The target was heterocyst frequency control protein PatD from Cyanophyceae.

Target sequence: MVLPFTHRQNLQQFQQALTDLQHQTASSELNPAQLRESVQTLQALFQRQISPLLAEEGEAAIAPRVSSILTEIHKQLQLLAMDVTFLQVSRQSATGQQRLTQMRDRIATILRYCEPLLSAE

Starting nanobody (VHH), numbered sequentially along the chain: EVQLVESGGGLVQPGGSLRLSCAASGYTFNIYLMGWYRQAPGKGREFVAAIYRDGTTIYADSVKGRFTISRDNSKNTVYLQMNSLRAEDTAVYYCAAYDGFSFEPTYWGQGTQVTVSS

Modelled complex:
Amino acid sequence: MVLPFTHRQNLQQFQQALTDLQHQTASSELNPAQLRESVQTLQALFQRQISPLLAEEGEAAIAPRVSSILTEIHKQLQLLAMDVTFLQVSRQSATGQQRLTQMRDRIATILRYCEPLLSAE
Amino acid sequence: EVQLVESGGGLVQPGGSLRLSCAASGYTFNIYLMGWYRQAPGKGREFVAAIYRDGTTIYADSVKGRFTISRDNSKNTVYLQMNSLRAEDTAVYYCAAYDGFSFEPTYWGQGTQVTVSS
Repeated sequence: MVLPFTHRQNLQQFQQALTDLQHQTASSELNPAQLRESVQTLQALFQRQISPLLAEEGEAAIAPRVSSILTEIHKQLQLLAMDVTFLQVSRQSATGQQRLTQMRDRIATILRYCEPLLSAE
Repeated sequence: EVQLVESGGGLVQPGGSLRLSCAASGYTFNIYLMGWYRQAPGKGREFVAAIYRDGTTIYADSVKGRFTISRDNSKNTVYLQMNSLRAEDTAVYYCAAYDGFSFEPTYWGQGTQVTVSS
């Protein structure tokens, strides 16, 4: 599963921002405002550099498997934004620790979706 | 463009129920998350509930247990069942849809008034 060089560079930038966020959520001094900014950065990167790949047609069109992976990444980014929002606002029926764990698991899942897109094969 | 049309608002006594509907039309292919916000007089819009195309739901703490969001994908329609209504639920309720590129909804309906008073 191979993408053109420019597309791979864009995905590598996105992957790096995800890795930076992952490290943020591992810190004992979490800052919800900083988390919000990091997720906004991820959304902006996806919108400007990755989502246009889904609109390519003809011989430039990406493979259906790649399209499915990018669509799932997009959904997971929306869920991640909501995780951050609810981490900030309350102790619902779930503890803040449970929401943080869910957010960490989601970031790891998105990173796993990126792996096959960035491999030579 | 996406158009959102709300219905079902009205006047109801405390403890009563209402069911809001939001029908989506237009270019909805990239709309995976839809929901409801509300705005009381003199206040900002506040998140109420949202639902993904796959049925995953999200609720604000203030409505959890009293409100239920659901969707009918064949009609591109989202519903908000509001039970055990209280005076503080009085607001204009707005349907919202997200394109997933920001924390803010991309599309808004015109709003439907819900008034809870005796």

All structures and effects on binding below were computed, not measured.

## Design 1

What Y52F did, in the prediction, was boost binding. In the binder's CDR2, Y52 had packed against target Q78 and L79. F52 kept both and added target K75, which binder Y32 now also touched. Dropping the hydroxyl may have let the ring settle against the leucine and the aliphatic stretch of the lysine. This design became the parent sequence.

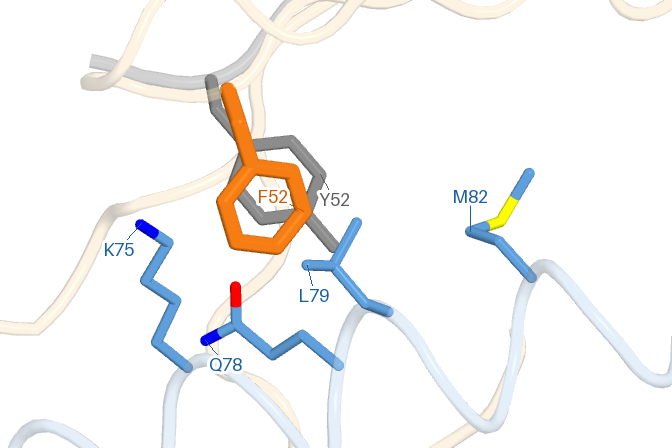
Y52F beside target K75, Q78, L79 and M82, with the old side chain gray, the new one orange and target residues blue. Each close-up shows one of several predicted models, with close polar atoms joined by dashes; only those that persist from model to model count as bonds in the text.

## Design 2

For F52Y, Y59V and F103Y together, the model returned severely impaired binding. No reliable pose emerged. In the parent sequence, CDR2 residue Y59 only grazed target F86, whereas CDR3 residue F103 lay against target R36, V39, Q40, Q43, A81 and V84. A hydroxyl might fit poorly in that partly hydrophobic site, but the three mutations could not be separated. None was kept.

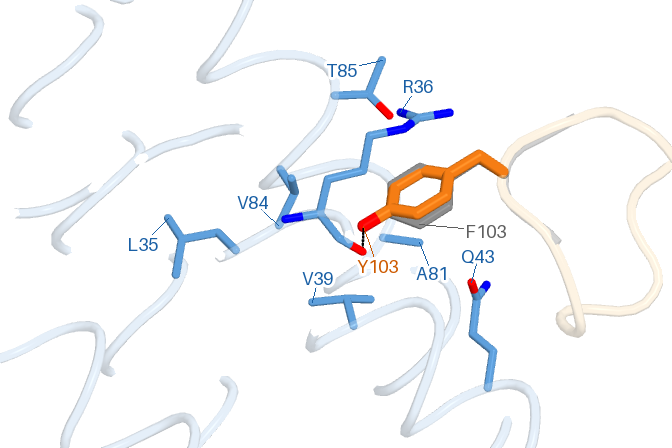
F103Y with target L35, R36, V39, Q43, A81, V84 and T85.

## Design 3

With N30S, F52L and Y59R, predicted binding deteriorated versus the parent sequence. Binder L52 held target K75 but lost Q78 and L79, suggesting that leucine could not cover the ring's footprint. Position 30 in CDR1 made no stable contact either way, and R59 only brushed target F86 and R99. Despite a new salt bridge from binder E104 to target R36, the parent sequence was retained.

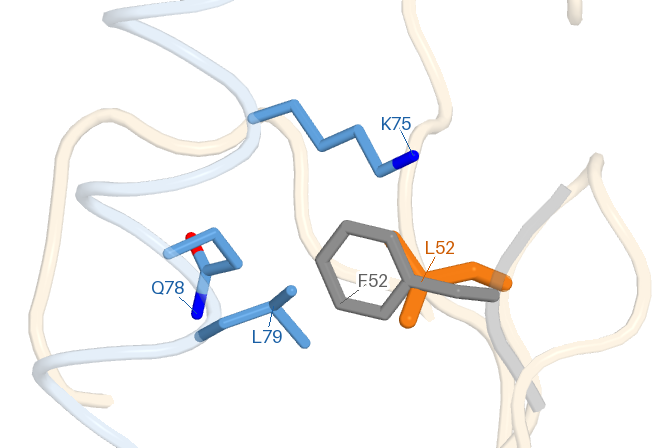
F52L with target K75, Q78 and L79.

## Design 4

G100D and F101Y, both in CDR3, were flagged for a predicted affinity gain. Binder F101 had packed on target Q47, S51 and H74. In a shifted pose, Y101 packed on L54, T71 and H74, hydrogen-bonded to T71, and made backbone hydrogen bonds with Q47 and H74. D100 had no stable contact, where glycine had skimmed target Q43, H74 and Q78. The new polar bonds may have outweighed lost packing, such as binder I58 on target F86. Both mutations were carried forward.

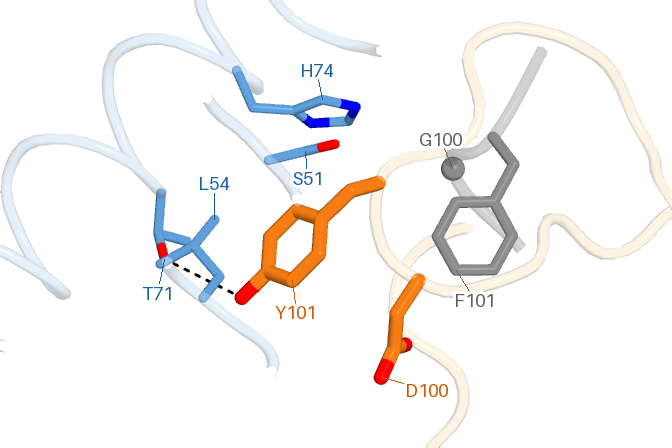
F101Y and G100D with target S51, L54, T71 and H74, the old binder laid onto the new pose.

## Design 5

The E104D variant showed better predicted binding. CDR3 residue E104 had made no lasting contact in the parent sequence, while D104 formed a salt bridge with target R36. The shorter side chain may have held its carboxylate more steadily near the arginine. Elsewhere, binder T56, I58 and Y101 gained packing on target K75, F86 and F46, respectively. This became the parent sequence.

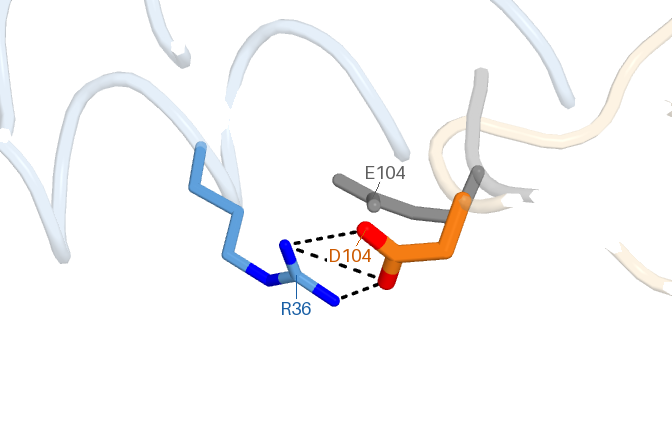
E104D with target R36, the old binder laid onto the new pose.

## Design 6

Given D54T, the model expected greatly diminished binding. CDR2 residue D54 had formed a salt bridge with target K75, which the neutral threonine hardly reached. Hydrogen bonds from binder Y32 to the K75 backbone and from the binder S102 backbone to target Q78 also disappeared. The charge pair probably helped anchor the surrounding interface, and D54 stayed.

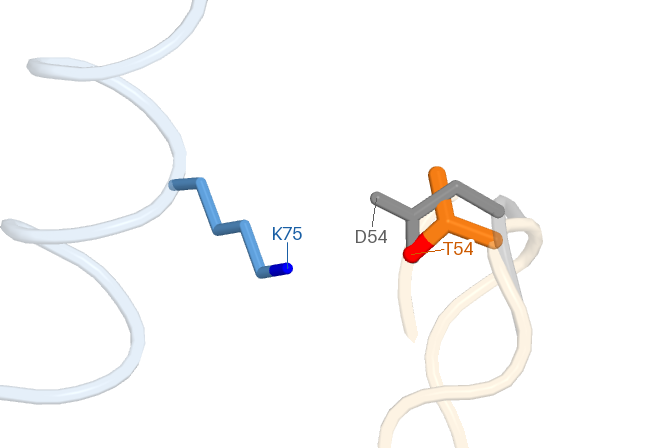
D54T with target K75.

## Design 7

What Y32D, D99E and Y101L did together was raise predicted binding. Binder Y101 had rested on target F46, Q47, S51 and H74. L101 packed on Q43, Q47, H74, L77 and Q78, with backbone hydrogen bonds to Q43 and Q78, so the smaller side chain may have let CDR3 sit more snugly between the target helices.

In CDR1, D32 gave up the tyrosine's contacts with target H74 and K75, and in CDR3, E99 only grazed Q78. Binder L33 and Y98 both gained packing on target M82. No single mutation could be credited, and all three entered the parent sequence.

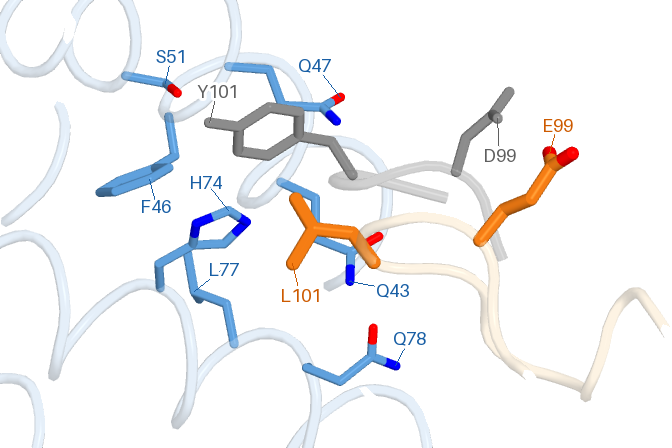
Y101L and D99E with target Q43, F46, Q47, S51, H74, L77 and Q78.

## Design 8

The model's output for F52H with S102T was impaired binding. Binder H52 kept target K75 but traded packing on Q78 and L79 for a hydrogen bond to Q78. In CDR3, T102 only brushed target Q43 and A81, and the backbone bonds from binder positions 101 and 102 to Q78 were lost. Either a more polar ring or a branched residue in the loop could have been responsible. Neither was kept.

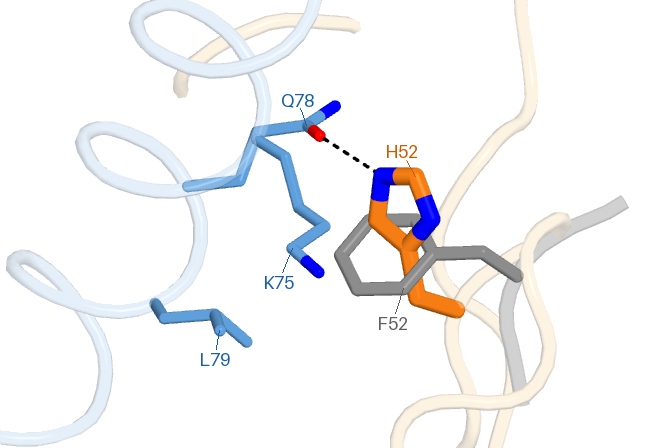
F52H with target K75, Q78 and L79.

## Design 9

With Y98V, computed binding fell far below that of the parent sequence. CDR3 residue Y98 had packed on target M82, and valine made no stable contact. The pose moved, binder L33 also lost M82, and binder D100 lost its hydrogen bond to target H74. The large ring seemed to support neighbouring contacts as well as its own, and it was retained.

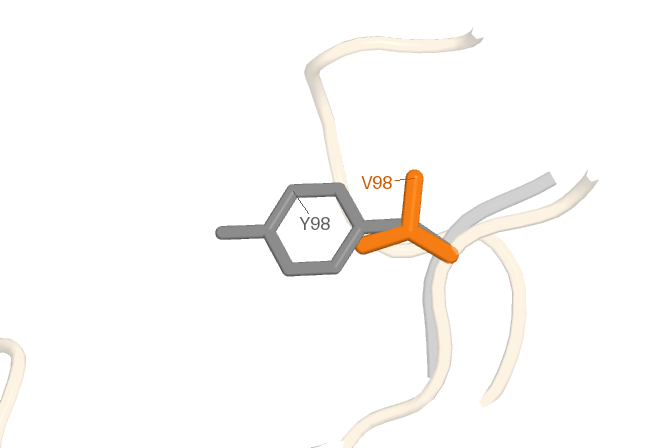
Y98V, the old binder laid onto the new pose, with no target residue close enough to show.

## Design 10

D54E with D104T was flagged for a large predicted affinity loss. Binder E54 kept the salt bridge to target K75 and escaped the nearby like charge of target E72, but no longer packed on the lysine. T104 lost the light contact that D104 had by then with target R36 and T85. These small changes did not readily explain the size of the drop, although a K75 salt bridge alone was evidently not enough. Both aspartates stayed.

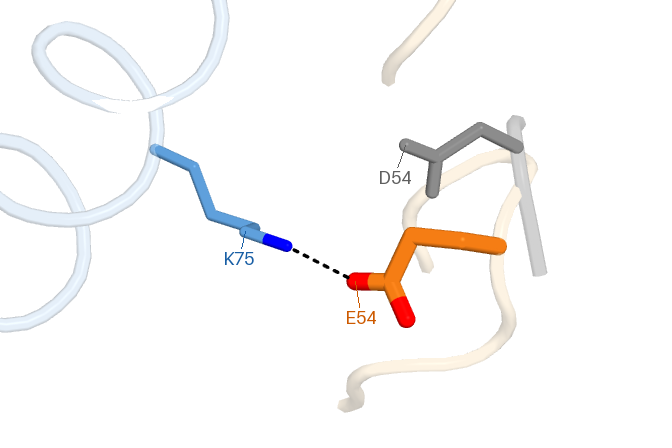
D54E with target K75.

## Design 11

The L33S variant showed much poorer predicted binding. CDR1 residue L33 had packed against target Q78 and M82, and with serine the model found no dependable pose. A small polar side chain presumably could not replace leucine's hydrophobic cover over the methionine. The parent sequence was unchanged.

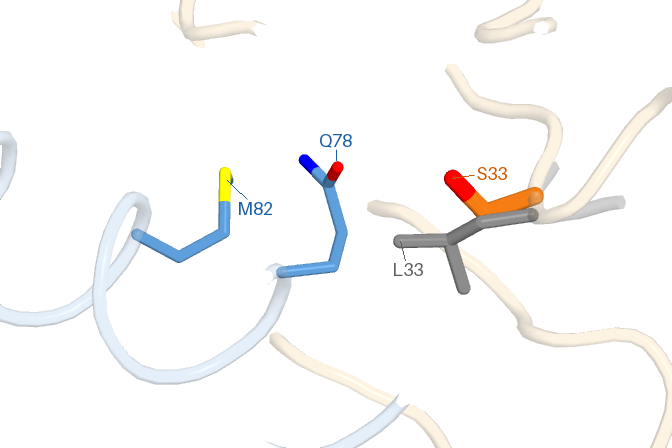
L33S with target Q78 and M82.

## Design 12

Given F103Q, the expected binding was sharply diminished. Binder Q103 still packed on target R36, Q40 and A81, kept the backbone bond to T85, and added hydrogen bonds to R36. However, it lost the phenylalanine's packing on V39, Q43 and V84. The polar bonds apparently could not make up for uncovering the two valines, and F103 was retained.

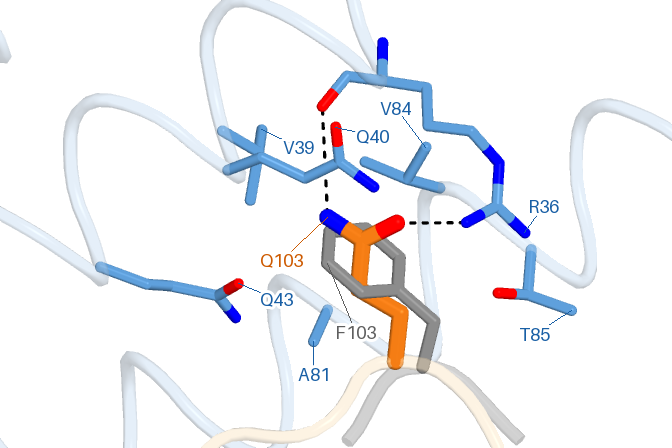
F103Q with target R36, V39, Q40, Q43, A81, V84 and T85.

## Design 13

What Y98K and L101F did was greatly reduce predicted binding. Binder K98 hydrogen-bonded to target Q78 instead of packing on M82, and binder L33 lost M82 too, as it had with Y98V. F101 lay on target F46, Q47 and H74, without the leucine's packing on Q43, L77 and Q78 or its backbone bonds. Either mutation could have loosened CDR3, and both were dropped.

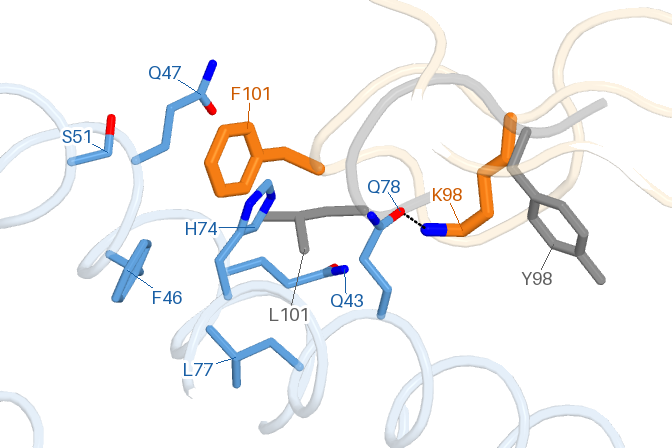
L101F and Y98K with target Q43, F46, Q47, S51, H74, L77 and Q78.

## Design 14

For D54S with Y98H, the model returned heavily impaired binding. No pose was reliable enough to read contacts from. Serine removed the charge that had paired with target K75, and histidine offered a smaller, more polar ring for target M82. Both positions had been sensitive to single mutations, so both may have contributed. The parent sequence was kept.

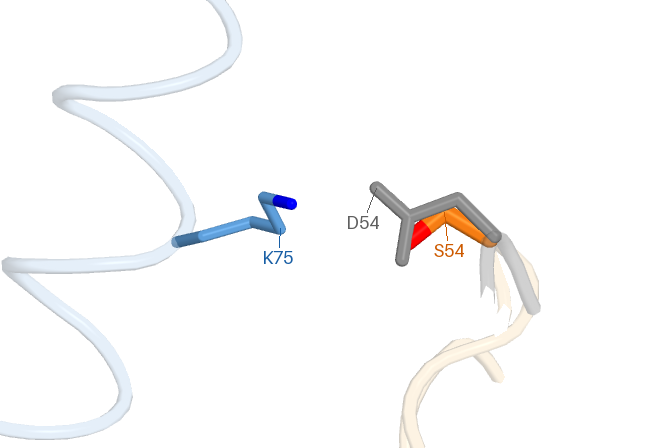
D54S with target K75, the variant laid onto the parent sequence's pose.

## Design 15

With F52Y and T56D, predicted binding held about steady versus the parent sequence. In CDR2, D56 replaced the threonine's hydrogen bond to target K75 with packing and a salt bridge. Binder Y52 kept target K75 and Q78 but lost L79, and binder I58 moved from L79 to M82. The extra charge pair may have offset the lost leucine packing, or both mutations may have mattered little. They were not carried forward.

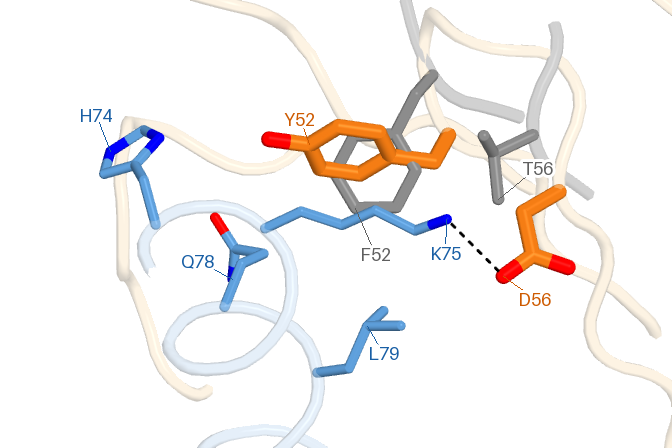
F52Y and T56D with target H74, K75, Q78 and L79.

## Design 16

F52Y, D100G and L101F were flagged for a large predicted loss of affinity. Binder Y52 packed only on target K75. G100 swapped the aspartate's hydrogen bond to target H74 for a backbone bond to Q78. F101 kept the leucine's packing partners and added target F46, but binder positions 101 and 102 both lost their backbone bonds to Q78. A more flexible loop carrying a bulkier side chain may have seated less well, though no mutation was isolated. None was kept.

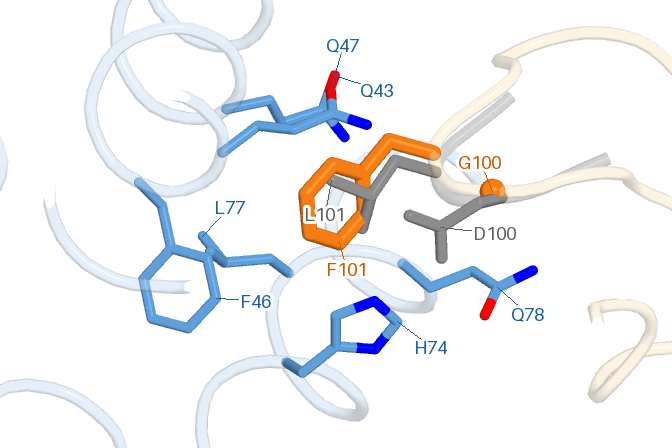
L101F and D100G with target Q43, F46, Q47, H74, L77 and Q78.

## The best design and what the target favored

Design 7 was the best overall, carrying Y32D, Y52F, D99E, G100D, F101L and E104D. Its modelled interface was confident, and its predicted binding was far better than that of the starting nanobody.

Final sequence: EVQLVESGGGLVQPGGSLRLSCAASGYTFNIDLMGWYRQAPGKGREFVAAIFRDGTTIYADSVKGRFTISRDNSKNTVYLQMNSLRAEDTAVYYCAAYEDLSFDPTYWGQGTQVTVSS

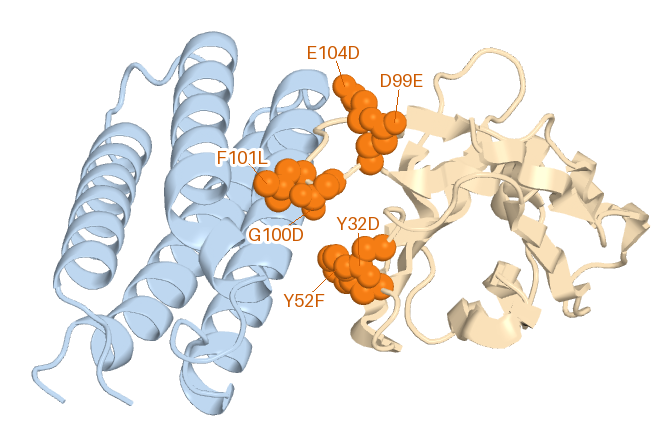
The final complex, with the target pale blue, the binder pale orange and side chains that differ from the start as orange spheres.

The predictions favored hydrophobic cover along the target's helices. Binder F103 lay over target V39, A81 and V84, binder L33 and Y98 covered target M82, and framework residue F47 met M82 and F86. At binder position 52, phenylalanine suited target K75, Q78 and L79, with tyrosine tolerated alongside D56. Leucine at binder position 101 fitted among target Q43, Q47, H74, L77 and Q78, although it was only tested with other mutations.

The favored polar contacts were an aspartate at binder position 54 for target K75 and CDR3 backbone bonds to target Q43, Q78 and T85. Binder T56 and D100 added hydrogen bonds to target K75 and H74. Aspartate was preferred to glutamate at binder position 104, near target R36, though its salt bridge did not persist in the final design.

The predictions argued most clearly against removing the charge at binder position 54, or placing smaller or polar side chains at 33, 98 and 103. New hydrogen bonds did not rescue designs that gave up hydrophobic packing.